The target is the transcriptional regulator MraZ from Neisseriaceae.

Target sequence: MFGGVHELSIDSKGRLAIPAKFRDLLVRHYTPSLVVTVEARTHLVMYPEAEWQKTAENLQAMNVSGNPAARMFRDLMLNHAETLDLDASGRILLPPSLRRRVQFDKEVTLVGRADRLELWNRERWEANMNAVLDMDPDELAEQLDKAGFRL

Starting nanobody, numbered sequentially along the chain: QVQLVESGGGLVQAGGSLRLSCAASGRTDLIDIMGWFRQAPGKEREFVAAILIGFEPPYYADSVKGRFTISRDNAKNTVYLQMNSLKPEDTAVYYCAALLFLFIFNSFNEDSFYWGQGTQVTVSS

Modelled complex:
């Protein structure tokens, strides 16, 4: 189970050191690799290979007829997926195309989300958190209801 | 919040062209999708074209593919719809739409979009 928020840096060659606690989880429960893709321009998502397989099957099974946003989301995630192996030092090399797409600087925030990781530009992570935290409570409740979440 | 302002609608003869603009303001750094929908009198709103911000290619409804082109200003926050070879069937109110928080809410229905006020496009035969 991936958890927590970690402030990290990408090196000049585009490598990111995966925190030891996440590396240990990968070795014990998965494989020493991560499938990276995008679901928005704000961040990258990274899955253990087994978790990506489940997600990819769900995405392929989605009924996207008459739903352009769902079709765009499915295509985005499936078409940009790349498998990254951890090197001997526990680093991954982020593809330059994906780094440009989400406009990464050196400073990043790595977020554990149970079965996946998210990698954000640090300033963009703060802006996203502030936008949600500053949302009118009535508007937030409406958006959650439209999305089918239960509180 | 996001505010969307459309412009560029009007009256044009069949076979003609129009270019719609949509300027977004507010929390535009959180926009994931921008696009165009249209609603003809007595019909349901239908998808026209959309851009997933930062990604290619744009998406088009089959009825406009090859005739319409959606694009985004390199300075960001403005999308355009170039409508060529217009037909009387293209007569509608055209709405700019934006989807924010795609990742957070994971909602794809039209009720999750932010909408402009719309701009009338009328294609005379």
């Amino acid at each position: 189970m991936f958890g927590g928020v970690h402030e990290l840096s990408i090196d000049s060659k585009g490598r990111l050191a995966i925190p030891a606690k996440f590396r240990d989880l990968l070795v014990r429960h998965y494989t020493p690799s991560l499938v990276v893709t995008v679901e928005a321009r704000t961040h990258l998502v990274m899955y253990p290979e087994a978790e990506w397989q489940k997600t990819a099957e769900n995405l392929q099974a989605m009924n996207v007829s008459g739903n352009p946003a769902a079709r765009m989301f499915r295509d985005l995630m499936l078409n940009h997926a790349e498998t990254l192996d951890l090197d001997a030092s526990g680093r991954i090399l982020l593809p330059p195309s994906l780094r440009r797409r989400v406009q990464f600087d050196k400073e990043v925030t790595l977020v554990g989300r149970a079965d996946r990781l998210e990698l954000w530009n640090r300033e963009r992570w703060e802006a996203n958190m502030n936008a949600v935290l500053d949302m009118d409570p009535d508007e937030l409740a409406e958006q959650l209801d439209k999305a089918g979440f239960r509180l | 919040q996001v505010q969307l302002v459309e412009s560029g609608g009007g009256l044009v003869q069949a076979g003609g062209s129009l270019r719609l603009s949509c300027a977004a303001s507010g929390r535009t750094d959180l926009i994931d999708i921008m696009g165009w929908f249209r609603q003809a009198p007595g019909k349901e709103r239908e998808f026209v074209a959309a851009i997933l911000i930062g990604f290619e290619p744009p998406y088009y409804a089959d009825s406009v593919k090859g005739r319409f082109t959606i694009s985004r200003d390199n300075a960001k926050n403005t999308v355009y719809l170039q409508m060529n070879s217009l037909k009387p069937e293209d007569t509608a109110v055209y709405y700019c739409a934006a989807l924010l928080f795609l990742f957070i809410f994971n909602s794809f229905n039209e009720d999750s979009f932010y909408w402009g006020q719309g701009t009338q496009v009328t294609v005379s035969s």

All structures and binding effects described here are computed predictions, not measurements.

Variant 1 carries Gly54Gln/Phe55Trp in the nanobody's CDR2, and our model estimates that the pair diminishes binding relative to the starting design, our initial reference. Glutamine restricts a backbone that glycine leaves flexible, and tryptophan enlarges the neighboring ring. Neither design has a reliable placement on the target, so contacts cannot explain the loss.

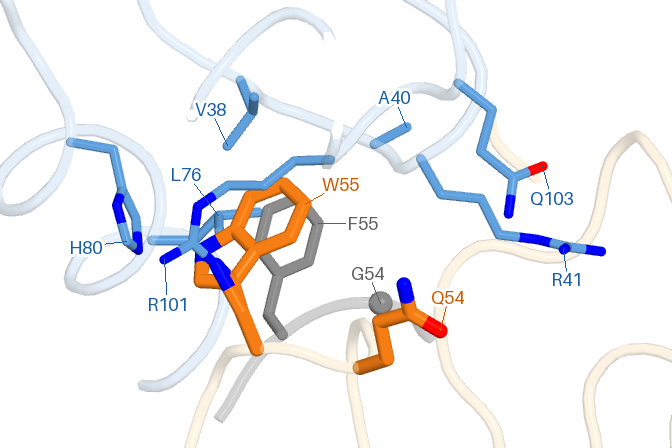
Gly54Gln/Phe55Trp, with old side chains in gray, new ones in orange, and target residues including Val38, Leu76, His80 and Arg101 in blue. Only one of the repeated predictions is pictured each time, with dashes for its possible hydrogen bonds; only those that persist from model to model count as bonds in the text.

With Arg27Lys/Phe55Leu/Ser107Arg, variant 2, the predicted complex seems more loosely bound. The mutations keep a positive charge in CDR1, remove an aromatic ring from CDR2 and add a positive charge to CDR3. With three changes and no dependable pose, none can be singled out.

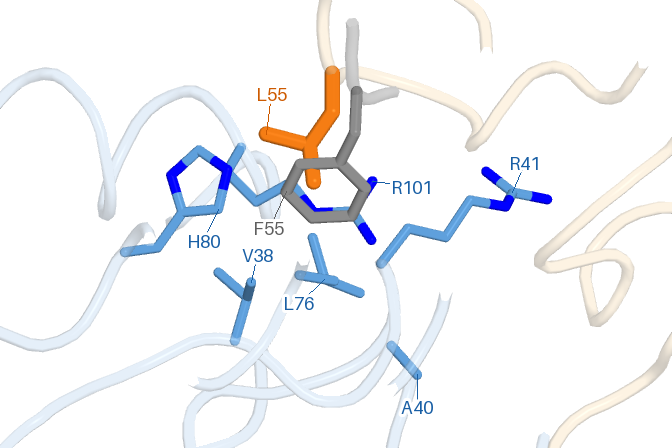
Phe55Leu with target Val38, Leu76, His80 and Arg101.

Modeling suggests that Leu52Phe/Ser107Asn, variant 3, loosens binding versus the reference. Position 52 stays hydrophobic and position 107 stays polar, but both grow. Keeping a residue's chemical class does not guarantee a fit, although the pose is too uncertain to show a specific problem.

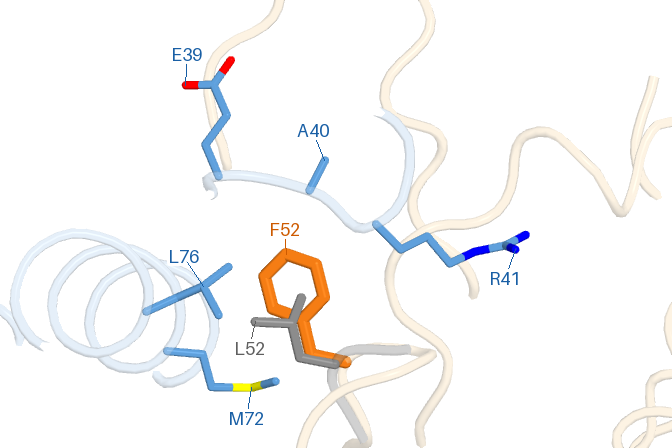
Leu52Phe with target Ala40, Arg41, Met72 and Leu76.

For variant 4, our model estimates that Phe55Gly/Leu102Ile diminishes binding. Glycine removes the side chain at 55, while isoleucine only moves a branch at 102. Larger, smaller and absent side chains at 55 have all accompanied losses, which suggests a preference for phenylalanine, though each comes with other mutations.

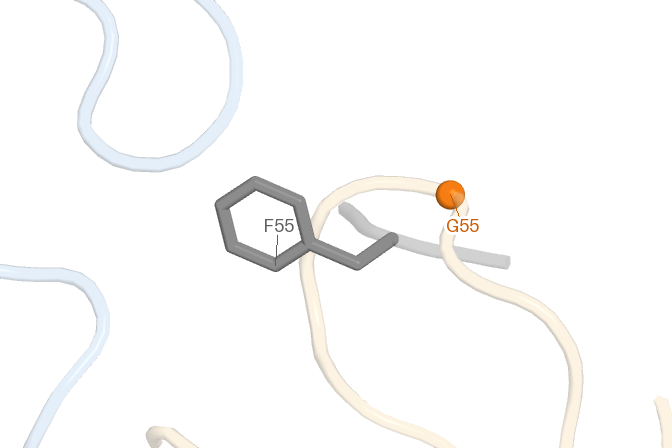
Phe55Gly, with the reference binder laid onto the variant's pose.

With Tyr59Trp/Asn109Val, variant 5, the modeled complex seems more loosely bound. CDR2 trades a phenol for a bulkier indole, and CDR3 trades an amide for a branched hydrocarbon. Both alter the hydrogen bonds available, but there are no trustworthy contacts to compare.

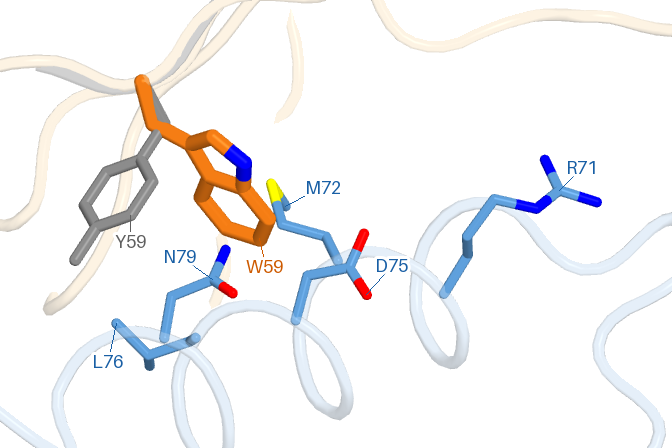
Tyr59Trp with target Arg71, Met72 and Asp75, the reference binder laid onto the variant's pose.

The model suggests that Ile104Leu/Asn106Tyr, variant 6, leaves binding about the same. CDR3 appears to tolerate a rebranched side chain and an added ring, yet the nanobody still finds no well-defined position. The starting design remains the reference.

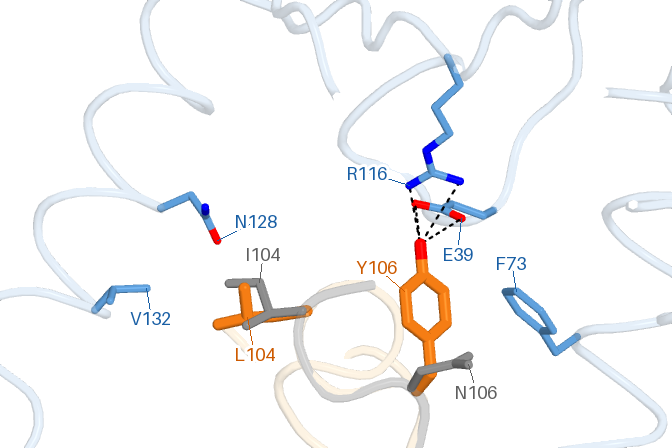
Ile104Leu/Asn106Tyr with target Glu39, Phe73, Arg116, Asn128 and Val132.

Our model estimates that Gly54Ile/Leu102Ile, variant 7, weakens binding. As in variant 1, binder Gly54 gains a side chain. Glycine allows turns that other residues make poorly, so CDR2 may need that freedom, but this is an inference without a reliable structure or an isolated mutation.

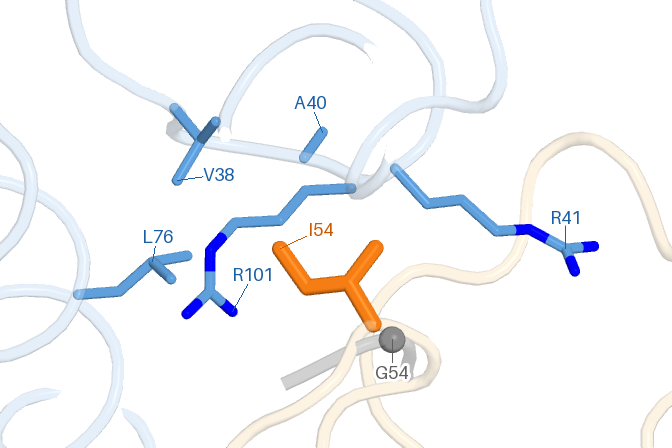
Gly54Ile with target Val38, Ala40, Arg41, Leu76 and Arg101.

With Asn106Gly/Phe108Tyr/Tyr114Lys, variant 8, the computed complex seems less tightly bound. CDR3 gains flexibility at 106, a hydroxyl at 108 and a charge in place of a ring at 114. Any of these could be costly, and the uncertain pose cannot tell them apart.

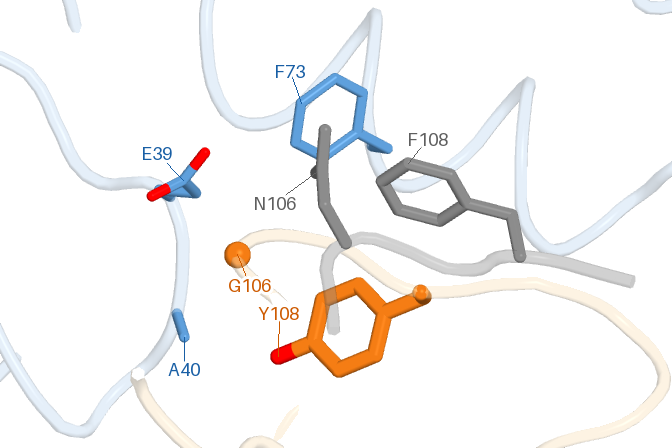
Asn106Gly/Phe108Tyr with target Glu39, Ala40 and Phe73, the reference binder laid onto the variant's pose.

Modeling suggests that Leu30Ser/Pro58Thr/Phe105Gly, variant 9, loosens binding. Two hydrophobic side chains disappear, and both losing proline and gaining glycine free the backbone. Floppier loops with less nonpolar surface are a plausible cause, though no dependable contacts support it.

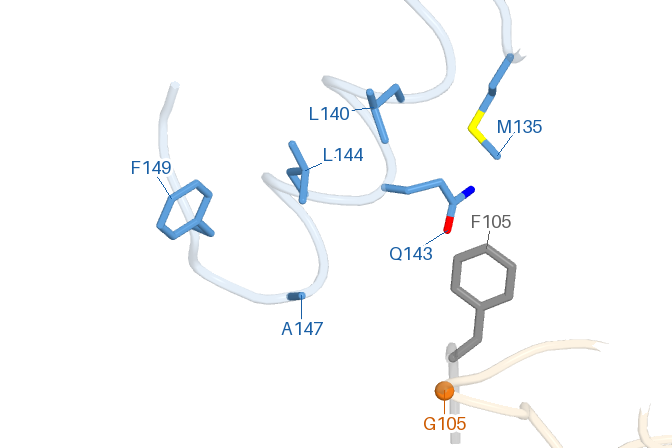
Phe105Gly with target Met135, Leu140, Leu144 and Phe149.

For variant 10, our model estimates that Ile31Leu/Ile51Phe/Ser107Asp diminishes binding. The mutations reshape a CDR1 side chain, add bulk at the start of CDR2 and put a negative charge in CDR3. The placement again stays unresolved, and so does the cause.

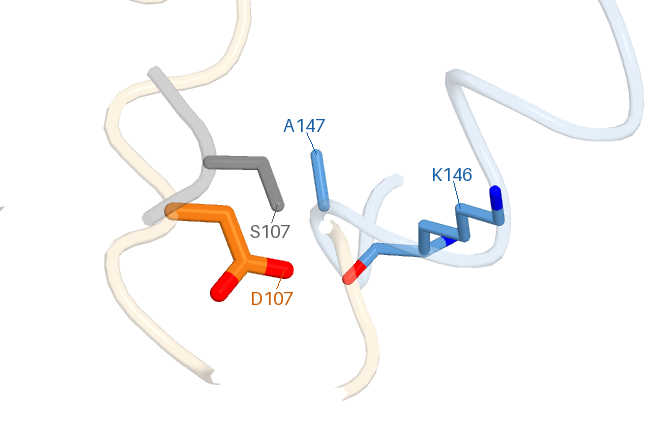
Ser107Asp with target Lys146 and Ala147.

With Leu100Ile/Leu102Arg/Phe103Gly, variant 11, the predicted complex seems far more tightly bound, and this design becomes the reference. The nanobody now takes a well-defined pose, yet the new residues contribute little directly. Binder Ile100 and Arg102 make no consistent target contact, and Gly103 only grazes target Glu39 and Phe73.

The benefit is therefore probably indirect. Removing a bulky ring may let CDR3 settle against the target, and arginine may suit an exposed position better than leucine. Because the three mutations arrive together, the credit belongs to the set.

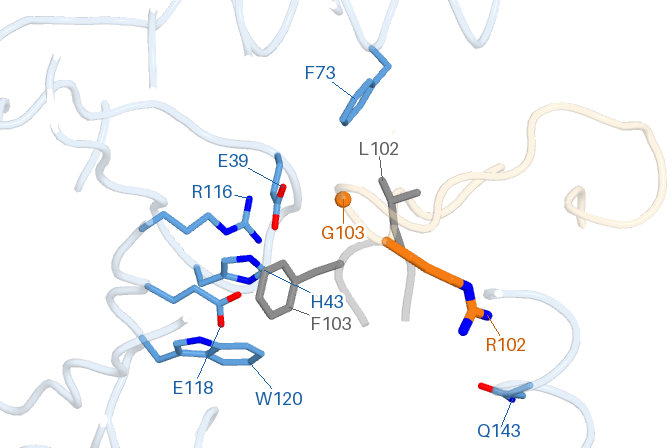
Leu102Arg/Phe103Gly with target Glu39, Phe73, Arg116, Glu118 and Trp120.

The modeled complex suggests that Asp32Asn/Phe113Asn, variant 12, loosens binding versus the new reference. Binder Asp32 lightly contacts target Ala40, Arg41 and Arg101, whereas Asn32 rests against Arg41 alone. Binder position 113 loses its slight contact with target Ala69.

Elsewhere, the backbones of binder Ile31 and Ile53 lose their hydrogen bonds to target Arg41, and binder Leu52 leaves target Met72. New packing of binder Phe105 against target Arg113 and Arg116, and of binder Asn106 against target Trp120, does not compensate. A negative charge near two arginines may help hold CDR1 and CDR2 in place, though the lost ring at 113 could also matter.

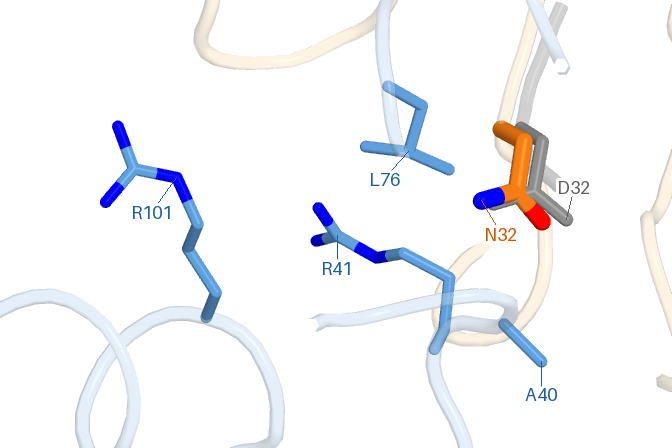
Asp32Asn with target Ala40, Arg41, Leu76 and Arg101.

Our model estimates that Tyr59Phe/Leu99Ile/Phe113Trp, variant 13, leaves binding essentially unchanged, so the reference stays. Binder Tyr59 lies against target Arg71 and Met72 and hydrogen bonds to Asp75. Without the hydroxyl, Phe59 keeps only the Met72 contact. The larger Trp113 turns a glancing contact with target Ala69 into real packing, while Ile99 brushes that alanine just as leucine does.

Binder Asp32 also gains packing against target Arg41, and the backbone of binder Phe108 bonds to target Asn67. However, binder Ile31 loses its bond to target Arg41, and binder Phe101 leaves target Met72. The gains and losses appear to cancel.

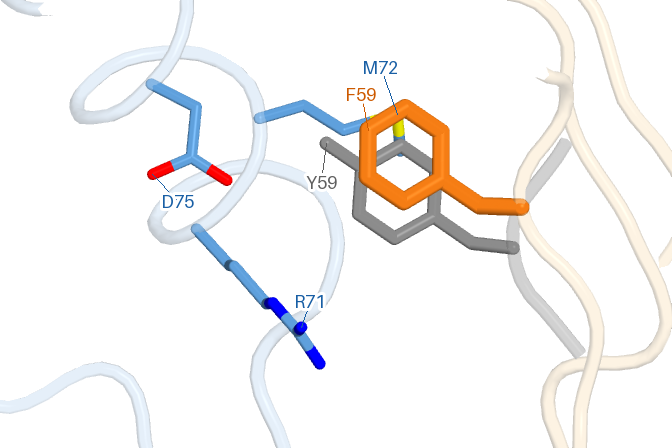
Tyr59Phe with target Arg71, Met72 and Asp75.

With Tyr59Lys/Leu99Lys, variant 14, the modeled complex seems far more loosely bound and no longer has a reliable pose. Lysine at 59 could in principle pair with target Asp75, but it gives up the ring that covers target Arg71 and Met72 and brings a like charge near that arginine. Lysine at 99 puts another charge where leucine sits beside the nonpolar target Ala69. Either could disrupt the interface.

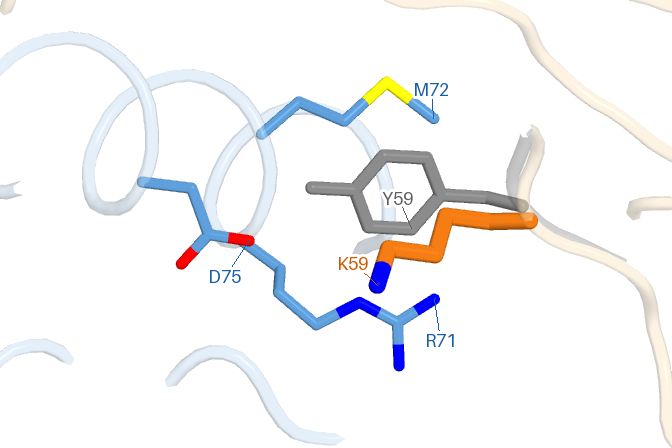
Tyr59Lys with target Arg71, Met72 and Asp75, the variant laid onto the reference's pose.

The modeled complex suggests that Leu30Ile/Ile53Val, variant 15, tightens binding, and both mutations are carried forward. Binder Leu30 only skims target Arg41 and Thr42, whereas Ile30 packs against Thr42. Binder Ile53 lies against target Arg41 and makes backbone hydrogen bonds to it and to Arg101, while the shorter Val53 keeps just a light contact with Arg41.

Meanwhile, binder Asp32 settles against target Ala40 and Arg41 and hydrogen bonds to the Arg41 backbone, although binder Leu52 and Phe101 lose their packing against target Met72. Small changes in shape may thus seat CDR1 more closely on this target loop, outweighing the lost contacts.

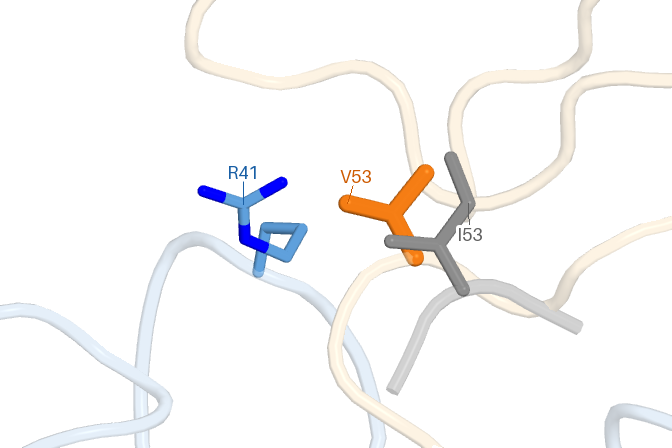
Ile53Val with target Arg41.

Our model estimates that Pro57Thr/Ser107Asp, variant 16, boosts binding, making it the reference. Neither position holds a steady contact with the target before or after. Instead, binder Leu52 regains target Met72 and binder Phe55 gains packing against target Val38, while binder Phe101 loses its packing against target Glu39.

Replacing proline may let CDR2 fit its hydrophobic side chains more snugly, but a contribution from Asp107 cannot be excluded. Ser107Asp also appears in the unfavorable variant 10, a reminder that a combination's result is no verdict on each member.

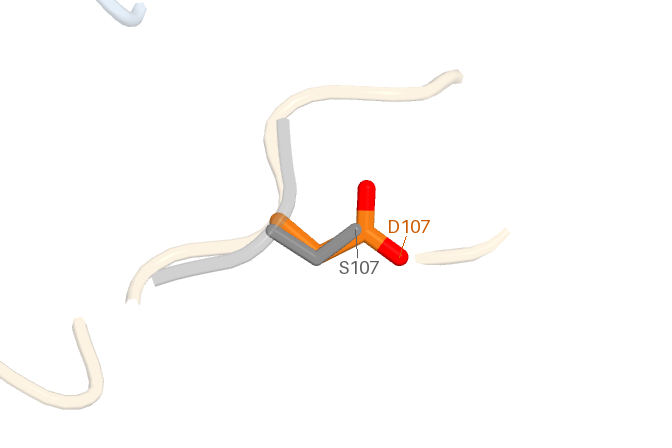
Ser107Asp in the nanobody's CDR3.

With Ile31Gln/Arg102Thr, variant 17, the predicted complex seems more loosely bound. Binder residue 31 keeps its backbone hydrogen bond to target Arg41, residue 102 still has no lasting target contact, and binder Phe101 regains target Glu39. These contacts do not explain the loss, which may involve loop shape or overall charge.

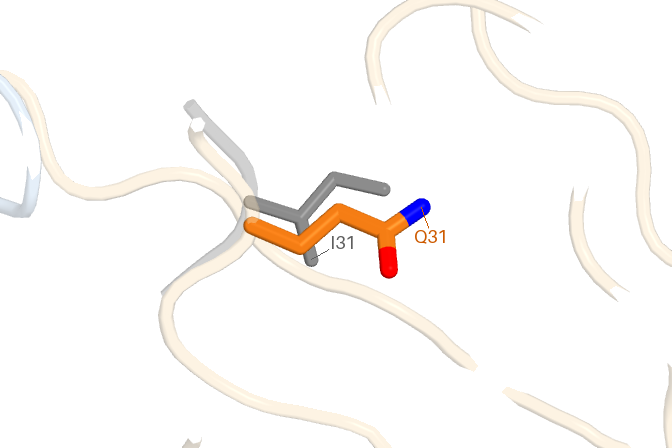
Ile31Gln in the nanobody's CDR1.

Modeling suggests that Asp32Met/Phe108Lys, variant 18, greatly loosens binding, leaving no dependable pose. In the reference, binder Asp32 packs against target Ala40 and Arg41, bonds to the Arg41 backbone and forms a salt bridge with Arg101. Methionine cannot replace those polar interactions. Binder Phe108 sits among target Met62, Ala69, Ala70 and Phe73, a nonpolar patch where burying lysine would be costly. Two likely anchors go at once, so their shares of the loss are unknown.

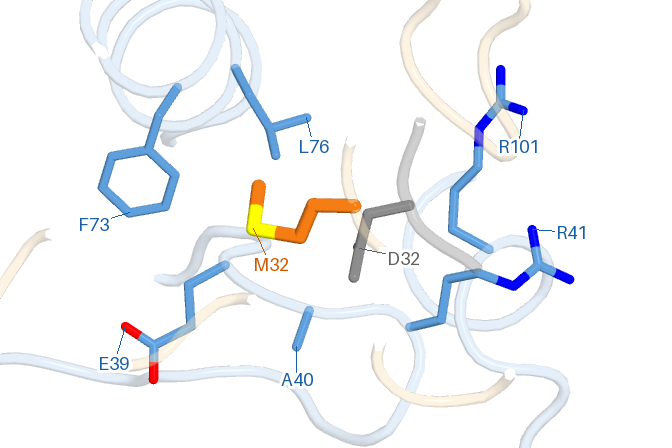
Asp32Met with target Ala40, Arg41 and Arg101.

The best design overall is variant 16, predicted to bind far better than the start and with a confidently modeled interface. It carries Leu30Ile/Ile53Val/Pro57Thr/Leu100Ile/Leu102Arg/Phe103Gly/Ser107Asp.

Final sequence: QVQLVESGGGLVQAGGSLRLSCAASGRTDIIDIMGWFRQAPGKEREFVAAILVGFETPYYADSVKGRFTISRDNAKNTVYLQMNSLKPEDTAVYYCAALIFRGIFNDFNEDSFYWGQGTQVTVSS

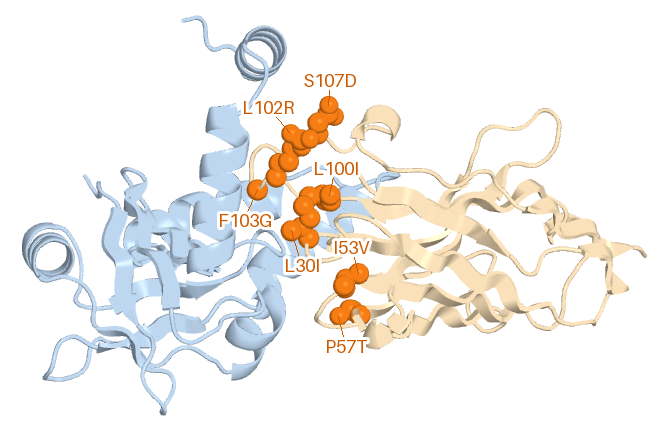
The whole final complex, with the target in pale blue, the binder in pale orange and side chains that differ from the start as orange spheres.

For this target, the predictions favor a broad hydrophobic contact over its helices. Binder Phe108 covers the patch around target Ala69 and Phe73, and binder Phe101 meets target Ala40, Phe73 and Leu76, with binder Asn106 also against Phe73. Binder Phe55 reaches target Val38, Leu76, His80, Leu98 and Arg101. Alongside these rings, the binder's aliphatic Ile33, Ala50 and Leu52 surround target Met72, and its framework Phe47 rests on target Pro68.

They also favor well-matched polar partners. Binder Asp32 and Asp29 form salt bridges with target Arg101 and Arg124, respectively. Binder position 59 suits an aromatic ring against target Met72, although its hydrogen bond to target Asp75 appears dispensable when other contacts compensate. Binder Ile30 fits against target Thr42, and in the final model the backbones of binder Ile31 and Val53 bond to target Arg41 and Arg101, respectively.

Around these contacts, the predictions favor keeping binder Ile100, Arg102 and Gly103 together, and likewise Thr57 with Asp107, probably for the loop shapes they allow. With the caveat that every mutation is tested in combination, they argue against neutralizing binder Asp32, replacing Gly54 or Phe55, or placing lysine at 59, 99 or 108, where the nanobody faces nonpolar target surface.